The target is a DUF5655 domain-containing protein from Spirochaetales.

Target sequence: MTLEHFFQDFPQSFSLFTAVEEALKALGPSTMKVTKSQIAYHYGKPFAYVWVPARYQRGITAPLVISIPLSYRDGTVRWKEVYQVRNHVIMHHKELWSSEDLAQTLLELLQTTYQALRKGRA

Starting antibody Fv, with heavy (HC) and light (LC) chains each numbered sequentially: VH: QVQLVQSGAEVKKPGASVKVSCKASGYTFTRAFMHWVRQAPGQGLEWIGYIYPKYGMAYYNQKFKNRVTMTRDTSTSTAYMELSRLRSEDTAVYYCARKLVPVAKLSSALDIWGQGTTLTVSS VL: DIQMTQSPSSLSASVGDRVTITCKASQSVSIGGRNWLNWYQQKPGKAPKLLIYAASRLASGVPSRFSGSGSGTDFTLTISPVQAEDFATYYCQQMYKTPYTFGAGTKLELK

A model of the two together, with the target as the first chain:
Amino acid sequence: MTLEHFFQDFPQSFSLFTAVEEALKALGPSTMKVTKSQIAYHYGKPFAYVWVPARYQRGITAPLVISIPLSYRDGTVRWKEVYQVRNHVIMHHKELWSSEDLAQTLLELLQTTYQALRKGRA
Amino acid sequence: QVQLVQSGAEVKKPGASVKVSCKASGYTFTRAFMHWVRQAPGQGLEWIGYIYPKYGMAYYNQKFKNRVTMTRDTSTSTAYMELSRLRSEDTAVYYCARKLVPVAKLSSALDIWGQGTTLTVSS
Amino acid sequence: DIQMTQSPSSLSASVGDRVTITCKASQSVSIGGRNWLNWYQQKPGKAPKLLIYAASRLASGVPSRFSGSGSGTDFTLTISPVQAEDFATYYCQQMYKTPYTFGAGTKLELK
């Protein structure tokens, strides 16, 4: 699925996605995979997911959610939801209403987790 | 210096098409949106749509959906807007305007505008 | 579509005056304290120029005599004190939801 098809009914979500994409690309090389339900960023394994809650929910929703799989529960970011999905995988969901929600604590967490992936592949 | 320079004035007959260009300089063309806005004589501003040059993805005001096409050439940092099946009510000044990809302190606003391209549609 | 209603449509002022222009949206253009409302200035024969973004934040190079306020559906642009170069037409614009609509404009004229 292309980015165009993924966002065709969600122009505000696409606008915000461009800011998220810049932040994720600033971490270093990665592979972007677009599915019907989400956009996944990989460096060997997935480290961030981006999706549109309006696709699944009625009413007022955030334009985007970023979801980060971690092996622990993070306390530094104000998450909407944190769920363990299987052993050693805890999904952390943050609503993004504007680019200001790409807060320094979130960016620092992304940098730390990305660098851990980079070193783990050596 | 950030600058948007548009193509010159156009005179067209009803039913024709027009293609307006907008050449960007002084910033990274693929890291910003390009919007198009028009202003009929003595009237306010009307949003037509935007293109994101990195991917060539465009979104149009539904009023123009079947008549407008937005494209770009990233090698020349130029955006284009084509309007077809022209009518007299399409007589207006057409502006291109930049919106930066948002970062922490910037928000969605049209911060740099081209000089405008006058289109006259008359029989 | 979100309709943007500006008032007044025109007003007269002298240099040194305090001027307030209002903009009302037909539905909220604010979420979580964030305002998707911009103000532009346009002089005859010229392109619009960005003054205020996010309802209250000054664009680069814009003098502090311009200020914006409001949230939800009700927004104001204030010019105090008015200078000779401020006689122009002012537009609000929402960028919350496509189509990104403008107000009809407010013409500020020298008294």

All structures and outcomes here are computed, and none has been checked by experiment.

The HC Tyr50→Ser/HC Tyr52→Thr/LC Arg57→Lys mutant's predicted grip on the target is far looser than that of the starting template. In the template's CDR-H2, Tyr50 hydrogen-bonds to the backbone of target Pro11 and Tyr52 lies against target Phe14 and Thr18, while LC Arg57 pairs with target Glu100. The mutant cannot be placed reliably, so its contacts are unknown.

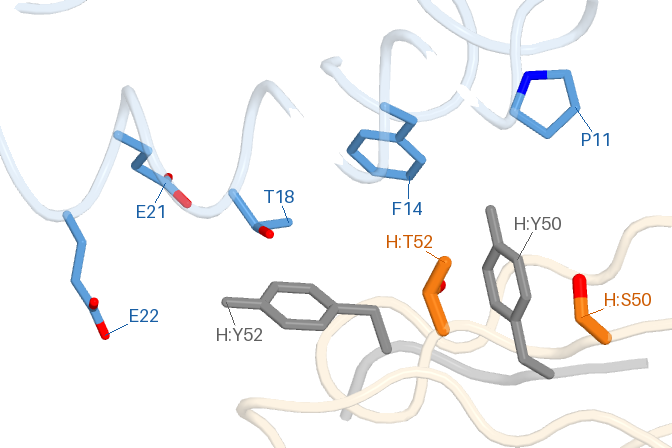
HC Tyr50→Ser/Tyr52→Thr near target Pro11, Phe14 and Thr18, with old side chains gray, new ones orange and target residues blue. Throughout, dashed lines are the polar contacts of just the one model drawn; the text counts only contacts that most of the models share.

For HC Tyr50→Thr/Val103→Asn/Leu106→His, the computed outcome is a large improvement, and this mutant becomes the template. Thr50 gives up the hydrogen bond to target Pro11. In CDR-H3, position 103 still only grazes target Ser99, and position 106 still has no lasting contact. These contacts do not explain the gain.

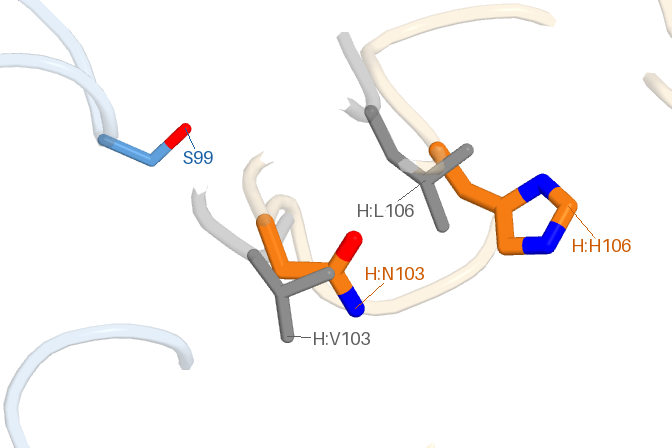
HC Val103→Asn/Leu106→His near target Ser99.

HC Arg31→Tyr/HC Tyr55→Leu/LC Lys97→Glu seems to diminish predicted affinity sharply. HC position 31 loses its salt bridge to target Glu22, which pairs with HC Lys54 instead. Leu55 keeps the tyrosine's contact with target Phe14 but loses Leu3 and Glu21, including the hydrogen bond to the latter. LC position 97 remains marginal, so the HC changes are the likelier causes.

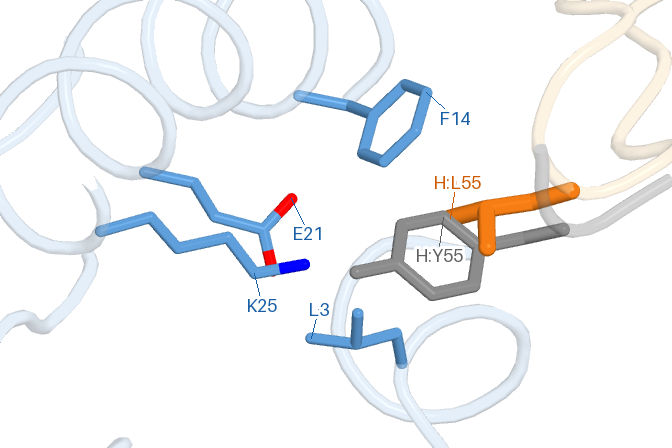
HC Tyr55→Leu with target Leu3, Phe14 and Glu21.

HC Phe33→Tyr/HC Met57→Ile/LC Trp36→Arg is expected to leave the complex about as strong, and the template stays. Tyr33 adds hydrogen bonds to target Thr18 and the Ser15 backbone, and Ile57 preserves the methionine's packing. Arg36, however, hardly reaches target Ser98, where the tryptophan rested, and LC Arg57 loses its salt bridge. Gains and losses may cancel.

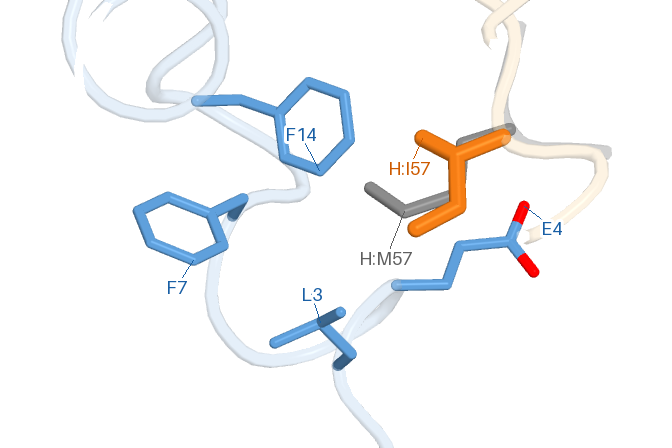
HC Met57→Ile with target Leu3, Glu4 and Phe14.

Carrying HC Tyr55→Thr/HC Pro102→His/LC Tyr100→Leu, the binder is severely impaired in modelled binding. In the template, Tyr55 covers target Leu3, Phe14 and Glu21, Pro102 skims the helix around target Thr18, and Tyr100 has no persistent partner. No dependable pose emerges for the mutant, so lost aromatic packing or a reshaped CDR-H3 are only possibilities.

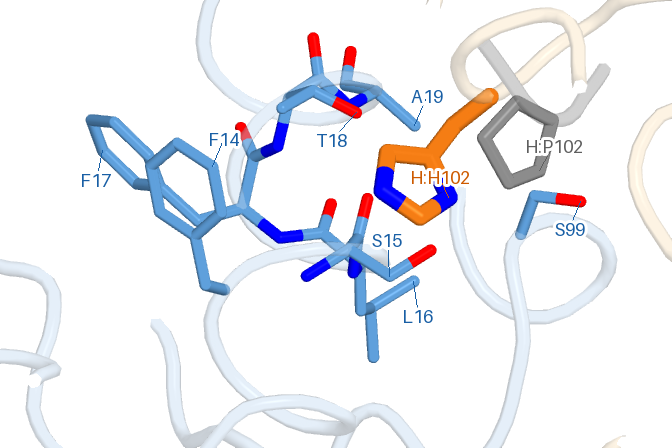
HC Pro102→His, laid onto the template's pose, near target Ser15, Thr18, Ala19 and Ser99.

If HC Lys54→Glu/HC Tyr59→Met/LC Tyr100→Gly goes ahead, the template is predicted to remain much the better binder. Lys54 forms a salt bridge with target Glu21, which a glutamate might repel despite the nearby target Lys25. Tyr59 lies against target Pro11 and Phe14 and donates a hydrogen bond to the Phe7 backbone, which methionine's side chain cannot do. The mutant's placement is too uncertain to read new contacts.

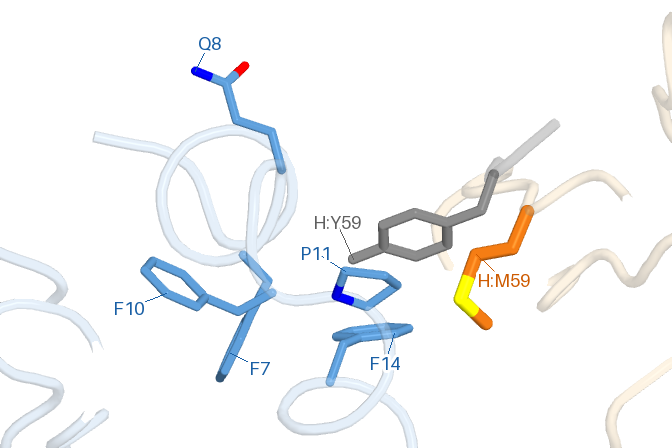
HC Tyr59→Met with target Phe7, Pro11 and Phe14.

The HC Met57→Ile/Asn103→Val/Ala104→Gly mutant has a tighter predicted grip and becomes the template. Ile57 retains target Leu3, Glu4 and Phe14, and Val103, like the asparagine, only brushes target Ser99. Where Ala104 had no stable contact, the Gly104 backbone hydrogen-bonds to Ser99, and HC Lys105 now meets target Glu100. Glycine may let the loop settle closer, though its effect is not isolated.

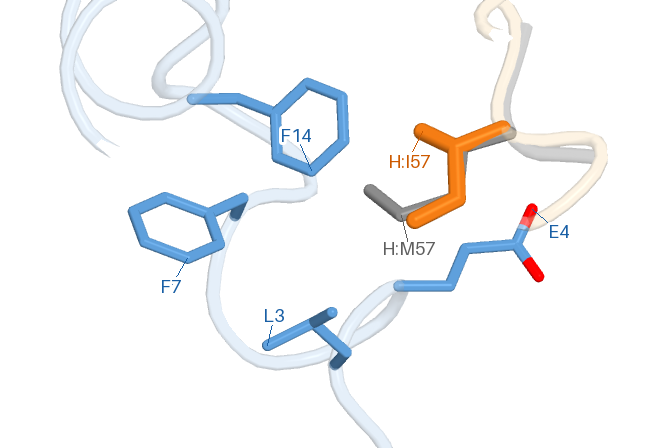
HC Met57→Ile beside target Leu3, Glu4, Phe7 and Phe14.

For HC Tyr59→Asn/LC Gly32→Phe/LC Arg34→Ser, the computed outcome is a large loss. Asn59 keeps target Pro11 but loses Phe14 and the Phe7 hydrogen bond. In CDR-L1, Ser34 replaces a salt bridge to target Glu100 with a hydrogen bond, and HC Lys105 also leaves that glutamate. Fuller packing of Phe32 against target Trp97 evidently does not compensate.

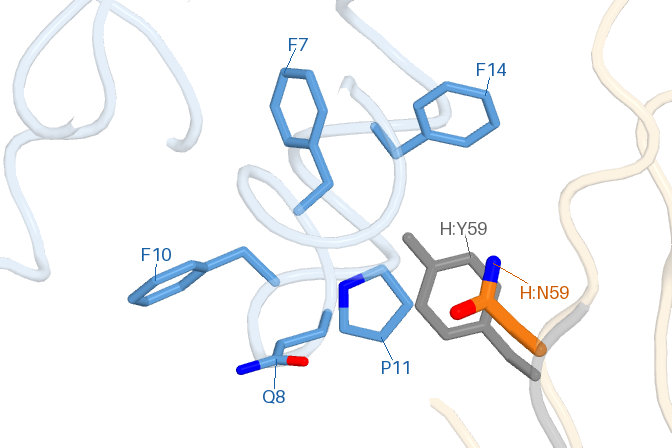
HC Tyr59→Asn with target Phe7, Pro11 and Phe14.

HC Thr50→Tyr seems to diminish predicted affinity greatly. Threonine has no regular contact with the target, and the restored tyrosine merely grazes target Pro11 and Phe14 without recovering its hydrogen bond. The ring may crowd the neighbouring interface residues, and the result suggests that Thr50 drove much of the earlier large gain.

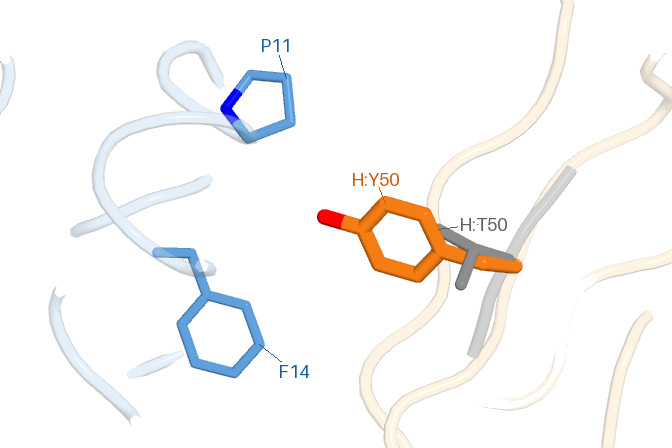
HC Thr50→Tyr with target Pro11 and Phe14.

HC His106→Leu is expected to leave the strength of the complex essentially unchanged, so His106 stays. Leucine brushes target Ser99 where histidine had no firm contact, while LC Trp36 slips off target Ser98. The position appears to accept either residue.

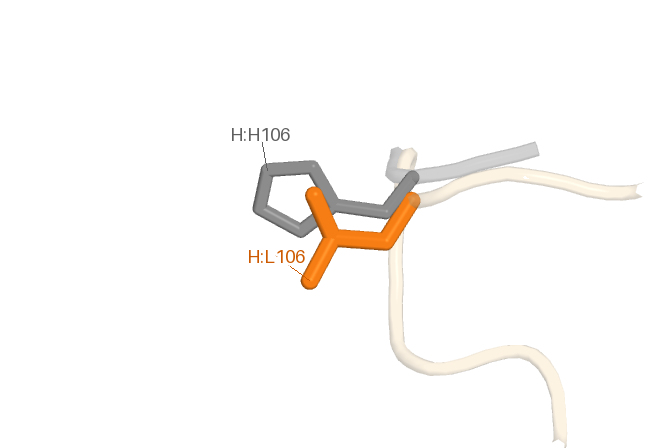
HC His106→Leu, with no target residue near enough to draw.

Carrying LC Arg57→Met, the binder is about level with the template in modelled binding, and arginine is retained. The CDR-L2 salt bridge to target Glu100 disappears with no replacement. It may be dispensable because LC Arg34 pairs with the same glutamate.

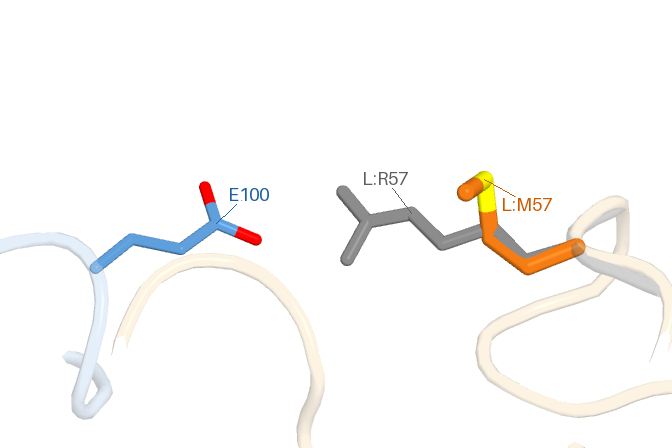
LC Arg57→Met with target Glu100.

If HC Arg31→Ala goes ahead, the template is predicted to be outperformed, so this mutant replaces it. CDR-H1 loses its salt bridge to target Glu22, and the CDR-H3 contacts shift. HC Val101 leaves target Thr18 and Ala19, while HC Val103 settles against target Ala19 and Ala23. A backbone hydrogen bond to target Ser99 is gained at HC Pro102 and another is lost at HC Gly104. Removing the long arginine may allow a loop fit worth more than the charge pair.

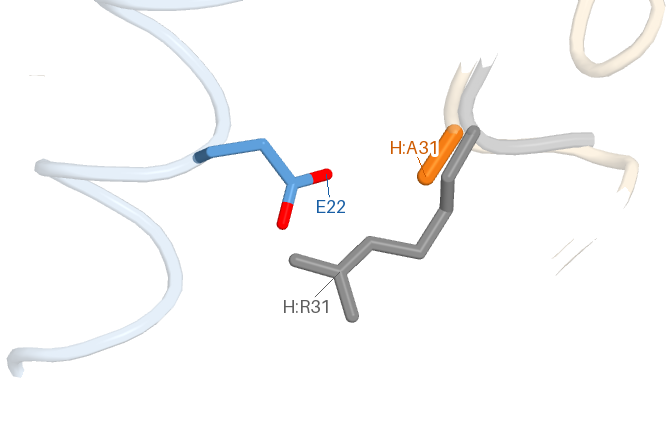
HC Arg31→Ala with target Glu22.

The HC Val103→Ile mutant's predicted grip is no tighter or looser, and valine stays. Both side chains sit against target Ala19, Ala23, Leu102 and Leu107, and isoleucine also reaches target Glu22. Valine probably covers this hydrophobic patch well enough already.

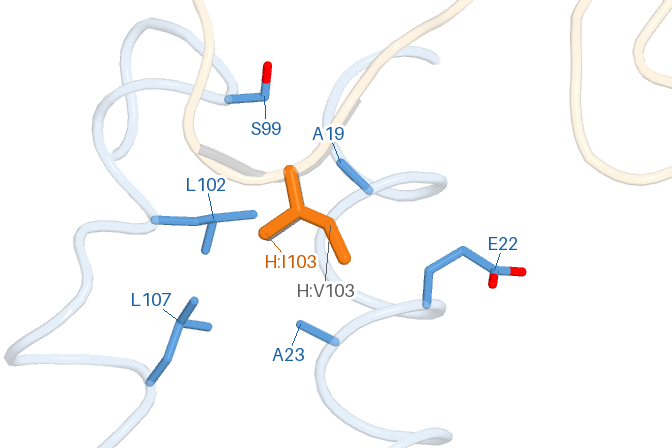
HC Val103→Ile with target Ala19, Glu22, Ala23, Leu102 and Leu107.

For HC Lys105→Tyr, the computed outcome is a loss of engagement. The backbone hydrogen bond to target Ser99 survives, but LC Tyr100 loses its hydrogen bond to target Gln12. Lysine's charge may also suit the acidic stretch at target Glu100 and Asp101, although no direct salt bridge supports this.

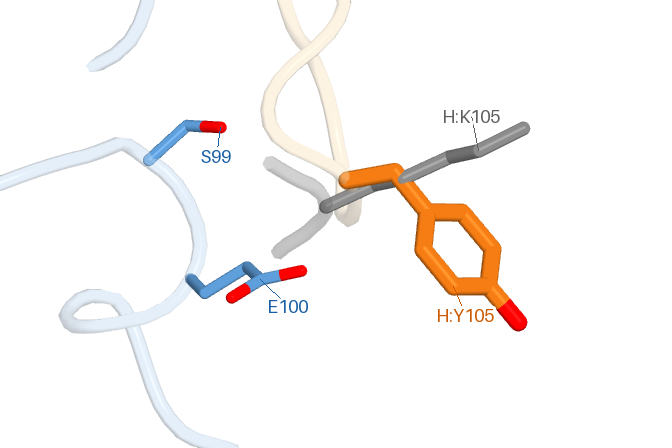
HC Lys105→Tyr with target Ser99 and Glu100.

The best design overall carries HC Arg31→Ala/Tyr50→Thr/Met57→Ile/Ala104→Gly/Leu106→His with the LC unchanged. Its interface is confidently modelled, and it is predicted to bind far better than the start.

Final sequence: VH: QVQLVQSGAEVKKPGASVKVSCKASGYTFTAAFMHWVRQAPGQGLEWIGTIYPKYGIAYYNQKFKNRVTMTRDTSTSTAYMELSRLRSEDTAVYYCARKLVPVGKHSSALDIWGQGTTLTVSS VL: DIQMTQSPSSLSASVGDRVTITCKASQSVSIGGRNWLNWYQQKPGKAPKLLIYAASRLASGVPSRFSGSGSGTDFTLTISPVQAEDFATYYCQQMYKTPYTFGAGTKLELK

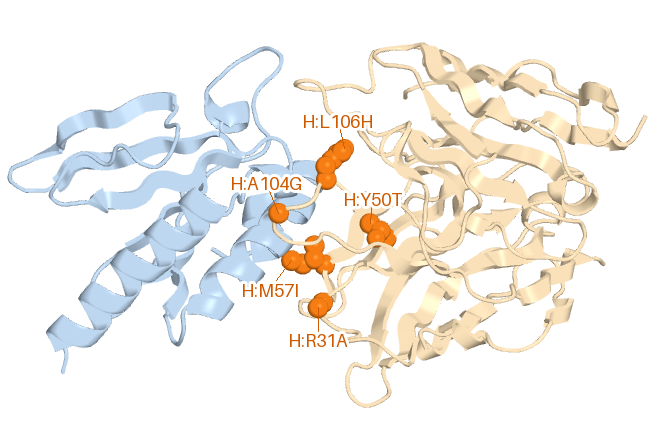
The final complex, with the target pale blue, the binder pale orange and side chains that differ from the start as orange spheres.

The predictions favor aromatic and hydrophobic cover around target Phe14, supplied by HC Phe33, Tyr52, Tyr55, Ile57 and Tyr59, with HC Lys54 pairing with target Glu21. Tyr55 and Tyr59 both pack and hydrogen-bond, and every mutant replacing either fares far worse, though always with other substitutions present. In CDR-H3, they favor valine or isoleucine at 103 and a backbone that bonds to target Ser99, with glycine at 104 and lysine at 105. On the LC, the favored design keeps Arg34 against target Glu100 and Asp101, and CDR-L3 hydrogen bonds to target Gln12.

HC position 106 and LC position 57 tolerate the alternatives tried. The clearest things to avoid are tyrosine at HC 50 or 105 and arginine at HC 31. At positions 50 and 31, the smaller threonine and alanine give better predicted binding even though neither holds the target directly.